Mutating a nanobody against a LexA family protein

The target, a LexA family protein from Pseudomonadaceae: MLTQLPHLSLSQIPLPLQLCKLKAGFPSPALDYVEDRLTLNDVVKLDPRYCYLCQIDGDSMIDFGIHPGDVAVISRKEPARPGKIVVISIDGQNTLKLLSEDDHGPVLLAGNSAYKPIRPGDGEEWVFHGVLIACTRLF

The starting nanobody: QLQLVESGGGLVQAGGSMRLSCAASGSISGYYMGWHRQAPGKQRELVAAIRGDSTKYDDSVKGRFTISRDNTKNTVYLQMNSLKVEDTAVYYCARTSFRNWDLGAYWGQGTQVTVSS

Here is the predicted structure of the unmutated complex.
Amino acid sequence: MLTQLPHLSLSQIPLPLQLCKLKAGFPSPALDYVEDRLTLNDVVKLDPRYCYLCQIDGDSMIDFGIHPGDVAVISRKEPARPGKIVVISIDGQNTLKLLSEDDHGPVLLAGNSAYKPIRPGDGEEWVFHGVLIACTRLF
Amino acid sequence: QLQLVESGGGLVQAGGSMRLSCAASGSISGYYMGWHRQAPGKQRELVAAIRGDSTKYDDSVKGRFTISRDNTKNTVYLQMNSLKVEDTAVYYCARTSFRNWDLGAYWGQGTQVTVSS
């Protein structure tokens, strides 16, 4: 399940990106530092003309590292292709699925073995609402 | 990657007929297939769609155009009769898994149809 977030304010202040390698262990190599000025929108490739945010409300995609409470960035500009995780409506409910296909046509897959693949049935309509391009989590 | 190749376009006199073909490089079974058109300076619009035995037509072409398919040849057709000058456009074949055609579709390169008076 997904809930679109209607009034998200994003930071207007660019933050420095420190390009350093963080490693467990020793000795550390010399750090290469390239200062750059990025907003969080740049890091997650959020373009408010084409993107919206959804909060994840289910466990059907846990094998892809998508967990309840995550905030997903959804693009209306990215084409839906096999291998992409898509937001779709089935029977009036929005959900995330991996878009796939076989010799019999399109297939929607969960990232959780508790959920069965979905194939189009007679009269069943899938409405496309965008492609998942990023997922963020607060700890 | 799926490819769609349209053919059969060209110049035709008003009142005439033309048949467009769209050959797909993969299966069309289980998908929505459709013909869209774009006249100069206008938005691309759906002309006709088919999935299984179900068809849909824009009101401006009902009774004049017929969409059909051959799943064994992975080919979709658009028979266009009683052509009018306003039917002049580039016609695009599309395949999608979704009821809406936005970025969920594969698109062909298009074939020009020109109807002269």
């Amino acid at each position: 399940m997904l809930t679109q977030l209607p009034h998200l304010s994003l930071s207007q202040i660019p933050l420095p990106l420190q390009l350093c390698k963080l490693k467990a262990g020793f000795p550390s190599p010399a750090l290469d530092y390239v200062e750059d000025r990025l907003t969080l929108n740049d890091v997650v490739k959020l373009d408010p003309r084409y993107c919206y945010l959804c909060q994840i409300d289910g466990d059907s995609m846990i094998d892809f590292g998508i967990h309840p409470g995550d905030v997903a960035v959804i693009s209306r500009k990215e084409p839906a292709r096999p291998g992409k995780i898509v937001v779709i409506s089935i029977d009036g409910q929005n959900t995330l699925k991996l878009l796939s296909e076989d010799d019999h046509g399109p297939v929607l897959l969960a990232g959780n073995s508790a959920y069965k693949p979905i194939r189009p049935g007679d009269g069943e309509e899938w409405v496309f609402h965008g492609v998942l391009i990023a997922c963020t989590r607060l700890f | 990657q799926l490819q769609l190749v349209e053919s059969g376009g060209g110049l035709v006199q008003a009142g005439g007929s033309m048949r467009l073909s769209c050959a797909a490089s993969g299966s069309i079974s289980g998908y929505y297939m459709g013909w869209h058109r774009q006249a100069p300076g206008k938005q691309r619009e759906l002309v006709a769609a088919i999935r299984g035995d179900s068809t849909k037509y824009d009101d401006s072409v009902k009774g004049r155009f017929t969409i059909s398919r051959d799943n064994t040849k992975n080919t979709v057709y658009l028979q266009m009769n009683s052509l009018k000058v306003e039917d002049t456009a580039v016609y695009y074949c599309a395949r999608t898994s979704f009821r809406n055609w936005d970025l969920g579709a594969y698109w062909g390169q298009g074939t020009q149809v020109t109807v002269s008076s």

Residues are numbered sequentially along each chain, not by an antibody scheme. The site on the target includes a hydrophobic patch (I88, L99, P106, W126, F128), an acidic stretch from D122 to E125, and a loop carrying A80 and R81. The nanobody starts out meeting it through CDR3 and through Y31 of CDR1.

All structures and binding effects here come from computation, not experiment. Each step mutates the template, the best design so far, and is compared with it.

Step 1 makes four mutations: Y to H at position 31, S to K at 97, R to N at 99 and N to D at 100. Predicted affinity falls sharply, and the template stays. In the template, Y31 hydrogen-bonds to target E101, S97 lies against target P106 and W126, R99 forms a salt bridge with target E125, and N100 bonds to the target's F128 backbone. New charges beside the hydrophobic patch may be costly, but the variant cannot be placed reliably enough to tell.

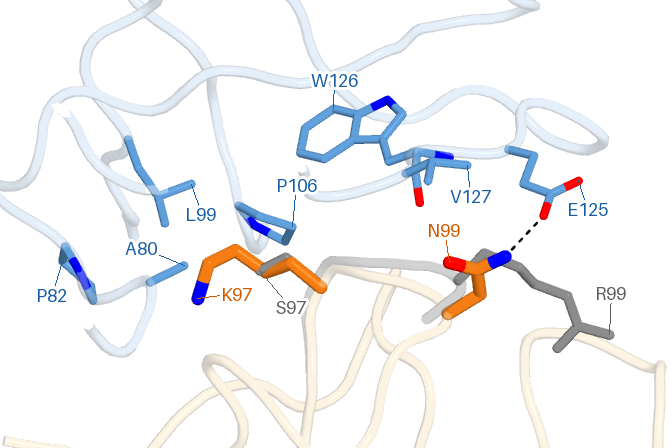
S to K at 97 and R to N at 99 near target P106, E125 and W126, with old side chains gray, new ones orange and target residues blue. Each close-up shows one of several predicted models, with close polar atoms joined by dashes; the discussion ignores those that don't recur across predictions.

Step 2 changes F to E at position 98, which is predicted to weaken binding and is dropped. The phenylalanine nestles among target A80, I88, L99, W126 and F128, whereas glutamate keeps only W126 and F128. A carboxylate probably suits this greasy surface poorly, since it must shed water without gaining a charged partner.

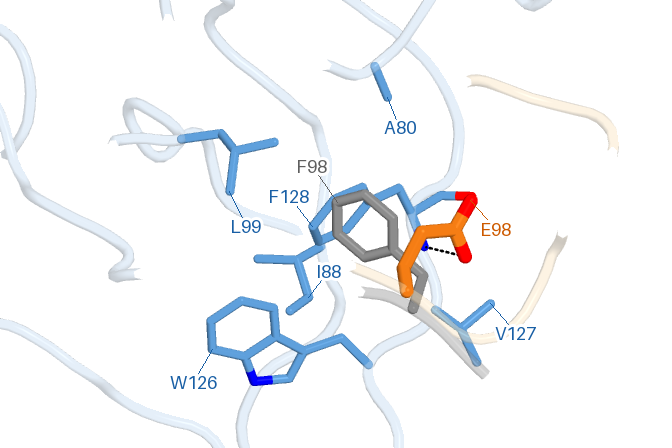
F to E at 98, among target A80, I88, L99, W126 and F128.

Step 3 combines S to R at position 27, N to L at 100, L to F at 103 and Y to D at 106. The set is predicted to be very damaging and is discarded. Binder S27 only grazes the target, but L103 rests on target K77 and Y106 on target R81. Leucine at 100 cannot supply asparagine's side-chain hydrogen bond to target F128. With no trustworthy model of the complex, the cause remains open.

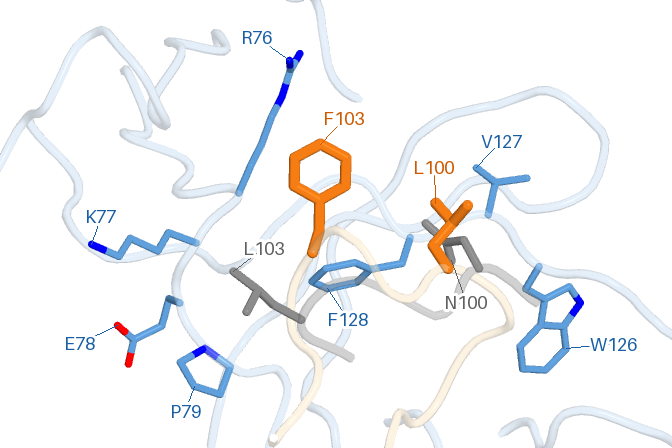
L to F at 103 and N to L at 100, near target K77, P79, V127 and F128.

Step 4 brings G to M at position 52, D to S at 53, R to G at 99 and G to N at 104. Predicted affinity rises, and this variant becomes the template. Positions 52 and 53, previously without steady contacts, now engage: M52 lies along target P120, G121 and D122, and S53 hydrogen-bonds to D122, which the old aspartate may have repelled. N104 bonds to the target's A80 backbone and R81, and touches F128. G99 gives up the salt bridge to target E125 but retains the backbone bond to W126. Any of these mutations could contribute to the gain.

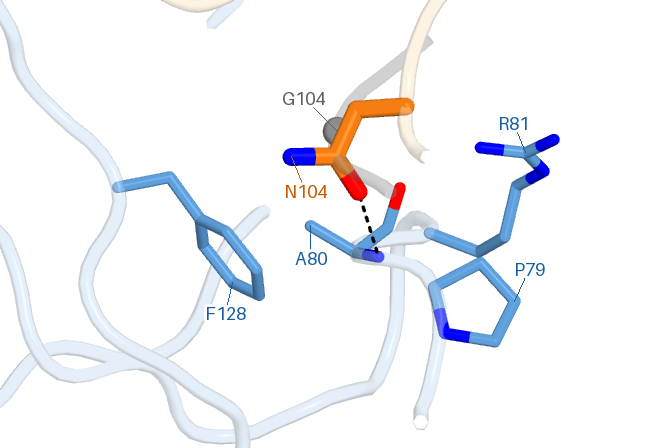
G to N at 104, beside target P79, A80, R81 and F128.

Step 5 tries G to R at position 30, R to L at 51 and N to Y at 104. Together they are predicted to weaken binding greatly, so none is kept. In the template, G30 skims the target near G105 and P106, R51 leans on target P120, and N104 bonds to target A80. Bulk at 30 or 104 might crowd the interface, though the variant's placement is too uncertain to confirm it.

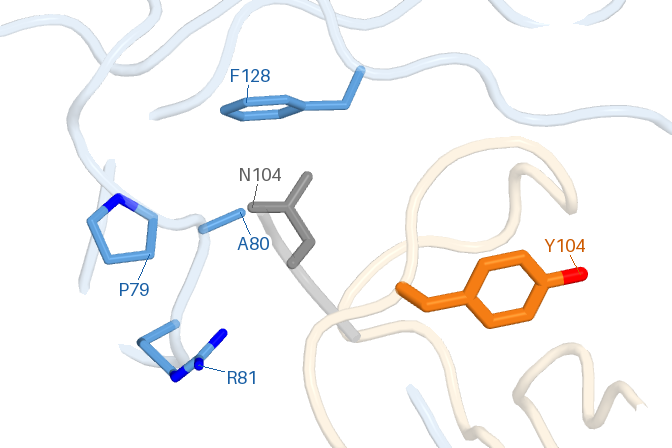
N to Y at 104, overlaid on the template's pose near target A80, R81 and F128.

Step 6 mutates G to L at position 30, Y to L at 31, M to L at 52 and F to L at 98. Predicted affinity falls steeply, leaving the template unchanged. No dependable pose emerges. Leucine lacks the hydroxyl that Y31 offers target E101, and may fit less well than flexible M52 along the target's P120 loop or flat F98 on the hydrophobic patch.

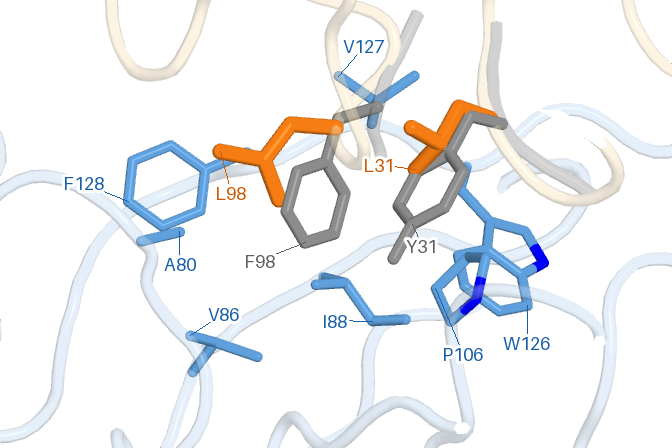
F to L at 98 and Y to L at 31, overlaid on the template's pose near target I88, P106, W126 and F128.

Step 7 introduces Y to W at position 32, R to W at 51, F to W at 98 and N to L at 104. This is predicted to be severely damaging and is set aside. The mutations remove the side chains that bond to the target backbone at E124 and W126 (from Y32) and at A80 (from N104). The tryptophans may also be too large, but the model cannot settle where this variant sits.

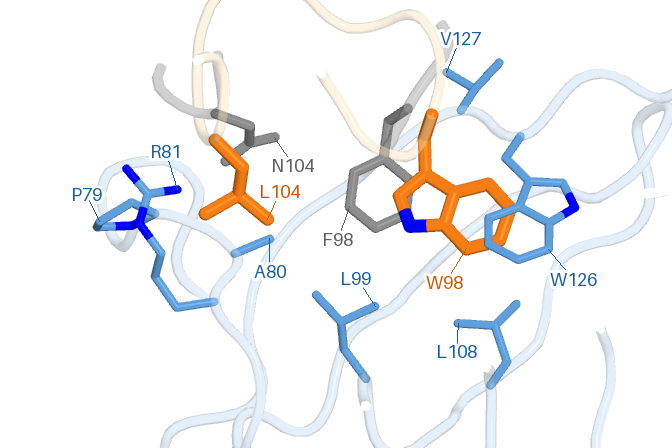
F to W at 98 and N to L at 104, overlaid on the template's pose near target A80, R81, L99 and W126.

Step 8 changes S to F at position 97. It is predicted to strengthen binding and joins the template. Serine touches only target P106, while the ring reaches P82, L99 and E101 as well. Neighbouring binder F98 loses its contact with target W126, but covering more of this largely nonpolar surface apparently outweighs that.

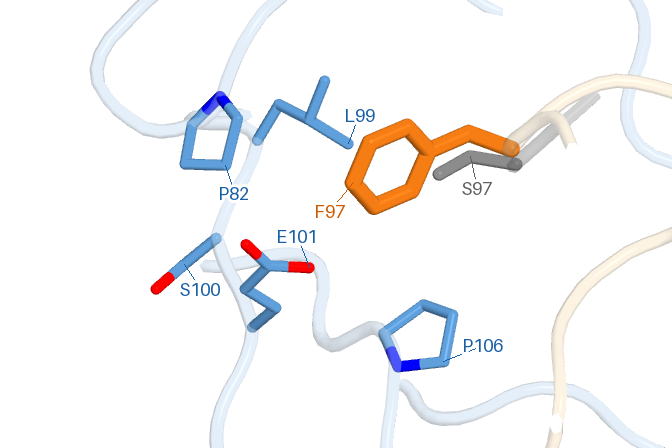
S to F at 97, among target P82, L99, E101 and P106.

Step 9, S to R at position 54, is predicted to be tolerated, with no clear gain, so the template keeps serine. S54 hydrogen-bonds to target D122 and the G123 backbone, whereas arginine simply rests against G123. A positive charge near the acidic stretch may make up for the lost bonds.

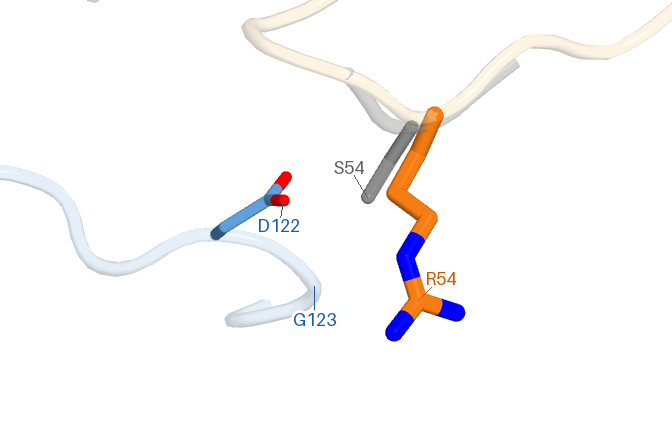
S to R at 54, beside target D122 and G123.

Step 10 swaps D to E at position 102. Predicted affinity is essentially unchanged, and the template stands. Aspartate touches target F128, while the longer glutamate finds no lasting partner. Elsewhere, binder F98 gains packing as Y32 and S54 lose hydrogen bonds, shifts that may cancel.

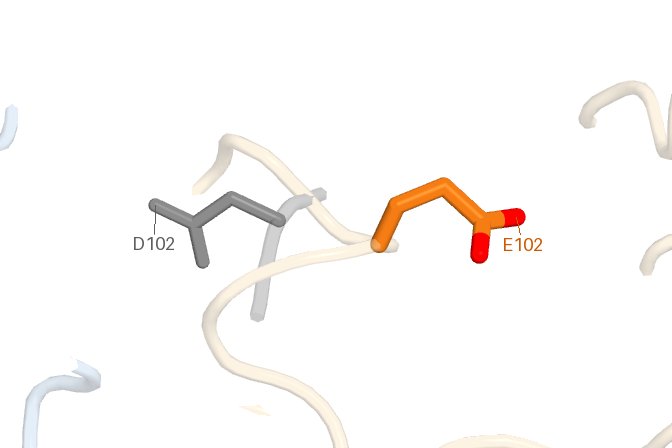
D to E at 102, with the old binder overlaid on the new pose and no target residue near enough to draw.

Step 11 changes Y to L at position 31, a mutation predicted to be damaging and not retained. Leucine still touches target P106 but loses G105 and the hydrogen bond to E101. This spot seems to reward tyrosine's pairing of a flat ring with a polar tip.

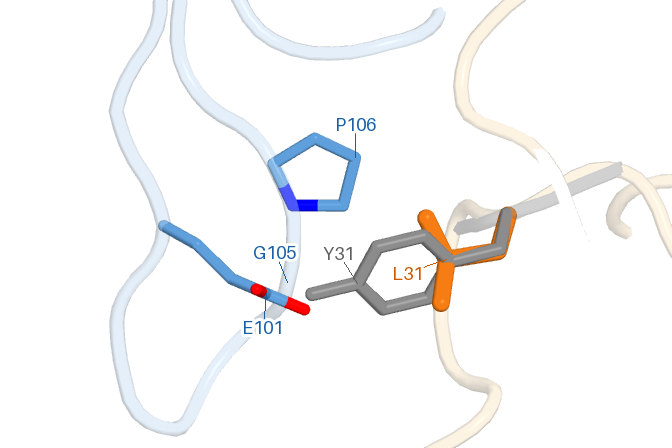
Y to L at 31, beside target E101, G105 and P106.

Step 12 combines S to N at position 54, F to L at 97 and L to V at 103. Binding is predicted to weaken markedly, and the template holds. N54 loses serine's hydrogen bonds to target D122 and G123. L97 gains target W126 but no longer reaches P82 or E101, and binder Y32 loses its bonds to the target backbone. V103 keeps target K77 and P79, so the other two mutations are the likelier causes.

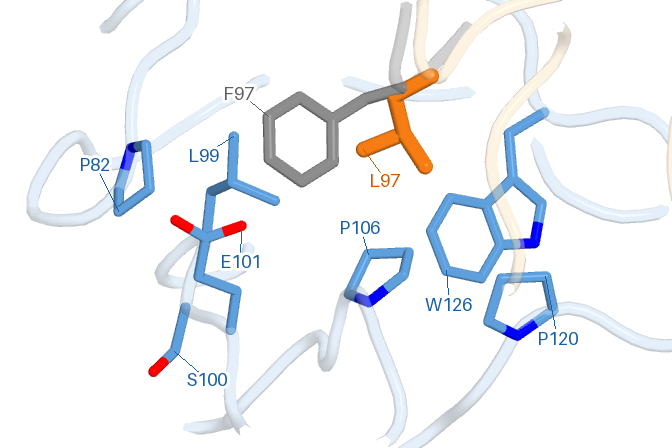
F to L at 97, among target P82, L99, E101, P106 and W126.

Step 13 makes R to Y at position 51, S to R at 54, L to D at 103 and Y to D at 106. The combination is predicted to be neutral and is not adopted. Y51 and R54 only brush the target's acidic loop, giving up hydrogen bonds there, and binder Y32 and G99 lose their bonds to the target backbone. Meanwhile, target R81 gains a salt bridge from binder D106 and a backbone hydrogen bond from binder D103. Gains at one edge plausibly offset losses at the other.

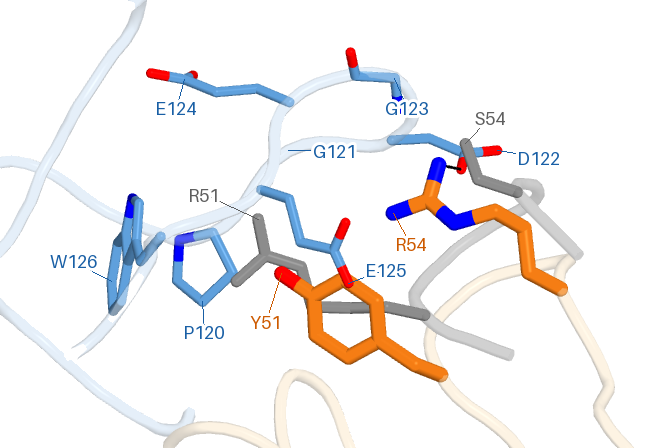
R to Y at 51 and S to R at 54, along target P120 to W126.

Step 14 joins S to R at position 54, T to G at 96 and D to E at 102. The set is predicted to be advantageous and becomes the template. R54 again trades hydrogen bonds for contact with target G123, E102 eases away from target F128, and position 96 has no steady contact before or after. Binder F98 shifts from target A80 toward W126 and V127, and binder L103 replaces N104 in bonding to the A80 backbone. Since the mutations at 54 and 102 are each neutral alone, glycine may let CDR3 settle differently, or the three may cooperate. The contacts do not decide this.

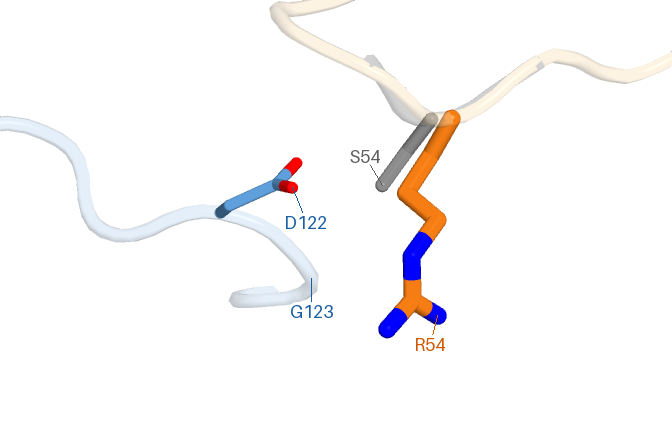
S to R at 54, next to target D122 and G123.

Step 15 changes F to Q at position 97. Predicted affinity falls a long way, so phenylalanine stays. Of target P82, L99, E101 and P106, glutamine keeps only L99. A flexible polar side chain appears to be a poor substitute for a broad ring here.

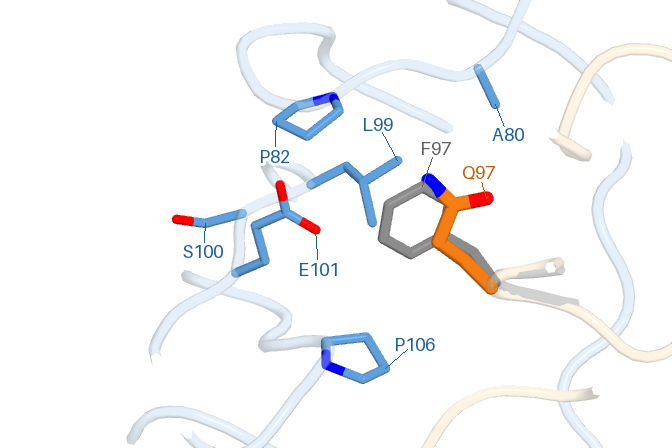
F to Q at 97, among target P82, L99, E101 and P106.

Step 16 tries Y to M at position 32, R to S at 54 and F to Y at 98. These are predicted to be highly damaging together and are dropped. S54 recovers its hydrogen bonds, but M32 loses tyrosine's hold on target W126, and Y98 leaves the hydrophobic patch for target E125. Its hydroxyl may be hard to bury, although that effect cannot be separated from the loss at 32.

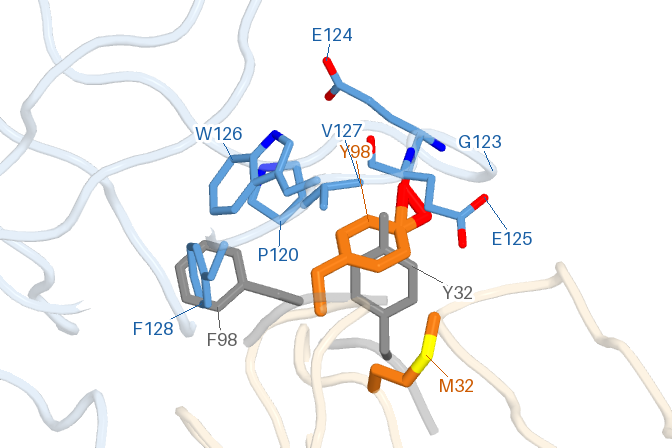
F to Y at 98 and Y to M at 32, near target E124, E125, W126 and F128.

Step 17 introduces F to Y at position 97, F to I at 98, L to W at 103 and Y to E at 106. Predicted affinity falls heavily, and the template is retained. Y97 loses target P106, and I98 touches only target A80 and F128. W103 hardly meets the target's K77 loop, where leucine lay snugly, and E106 loses target R81 despite its complementary charge. The damage probably reflects poorer packing across CDR3.

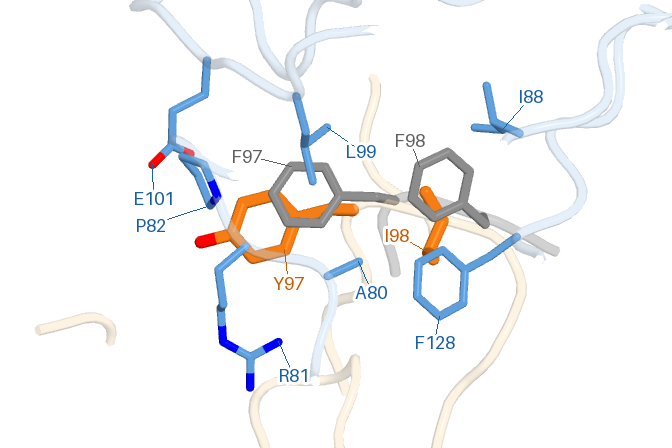
F to Y at 97 and F to I at 98, among target A80, P82, I88, L99 and F128.

The best design is the template from step 14, predicted to bind far more strongly than the start, with a confidently modelled interface. It carries M52, S53, R54, G96, F97, G99, E102 and N104.

Its sequence: QLQLVESGGGLVQAGGSMRLSCAASGSISGYYMGWHRQAPGKQRELVAAIRMSRTKYDDSVKGRFTISRDNTKNTVYLQMNSLKVEDTAVYYCARGFFGNWELNAYWGQGTQVTVSS

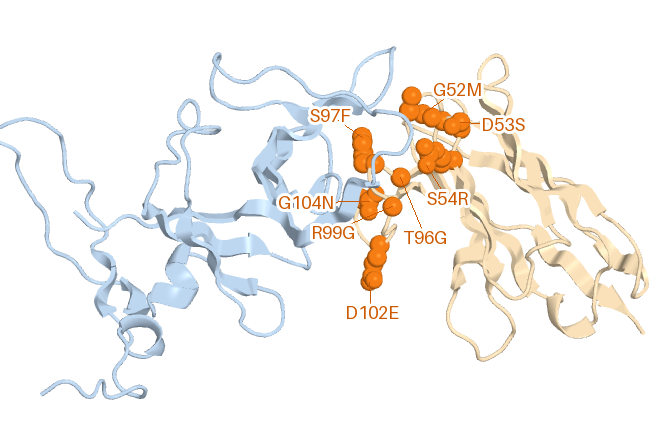
The final complex, with the target pale blue, the nanobody pale orange and side chains that differ from the start as orange spheres.

The predictions favor a core of phenylalanines at binder positions 97 and 98, the first covering target P82, L99 and P106, the second I88, L99 and W126 to F128. They also favor tyrosine at 31, which joins binder R95 in engaging target E101. Single mutations support all three aromatic choices.

Evidence for the surrounding positions comes mostly from combinations. The favored design hydrogen-bonds to the target backbone between E124 and F128 through binder Y32, R51, G99 and N100. It meets the target's D122 loop with a flexible nonpolar side chain at 52 and a small hydroxyl at 53, and holds the target's R81 loop with binder L103, N104 and Y106. There is some freedom at the edges, with serine or arginine accepted at 54 and either acid at 102. The predictions argue against a polar or charged replacement at 97 or 98, against trading hydrogen-bonding tyrosines for aliphatic residues, and against adding hydrophobic bulk at several positions without regard to fit.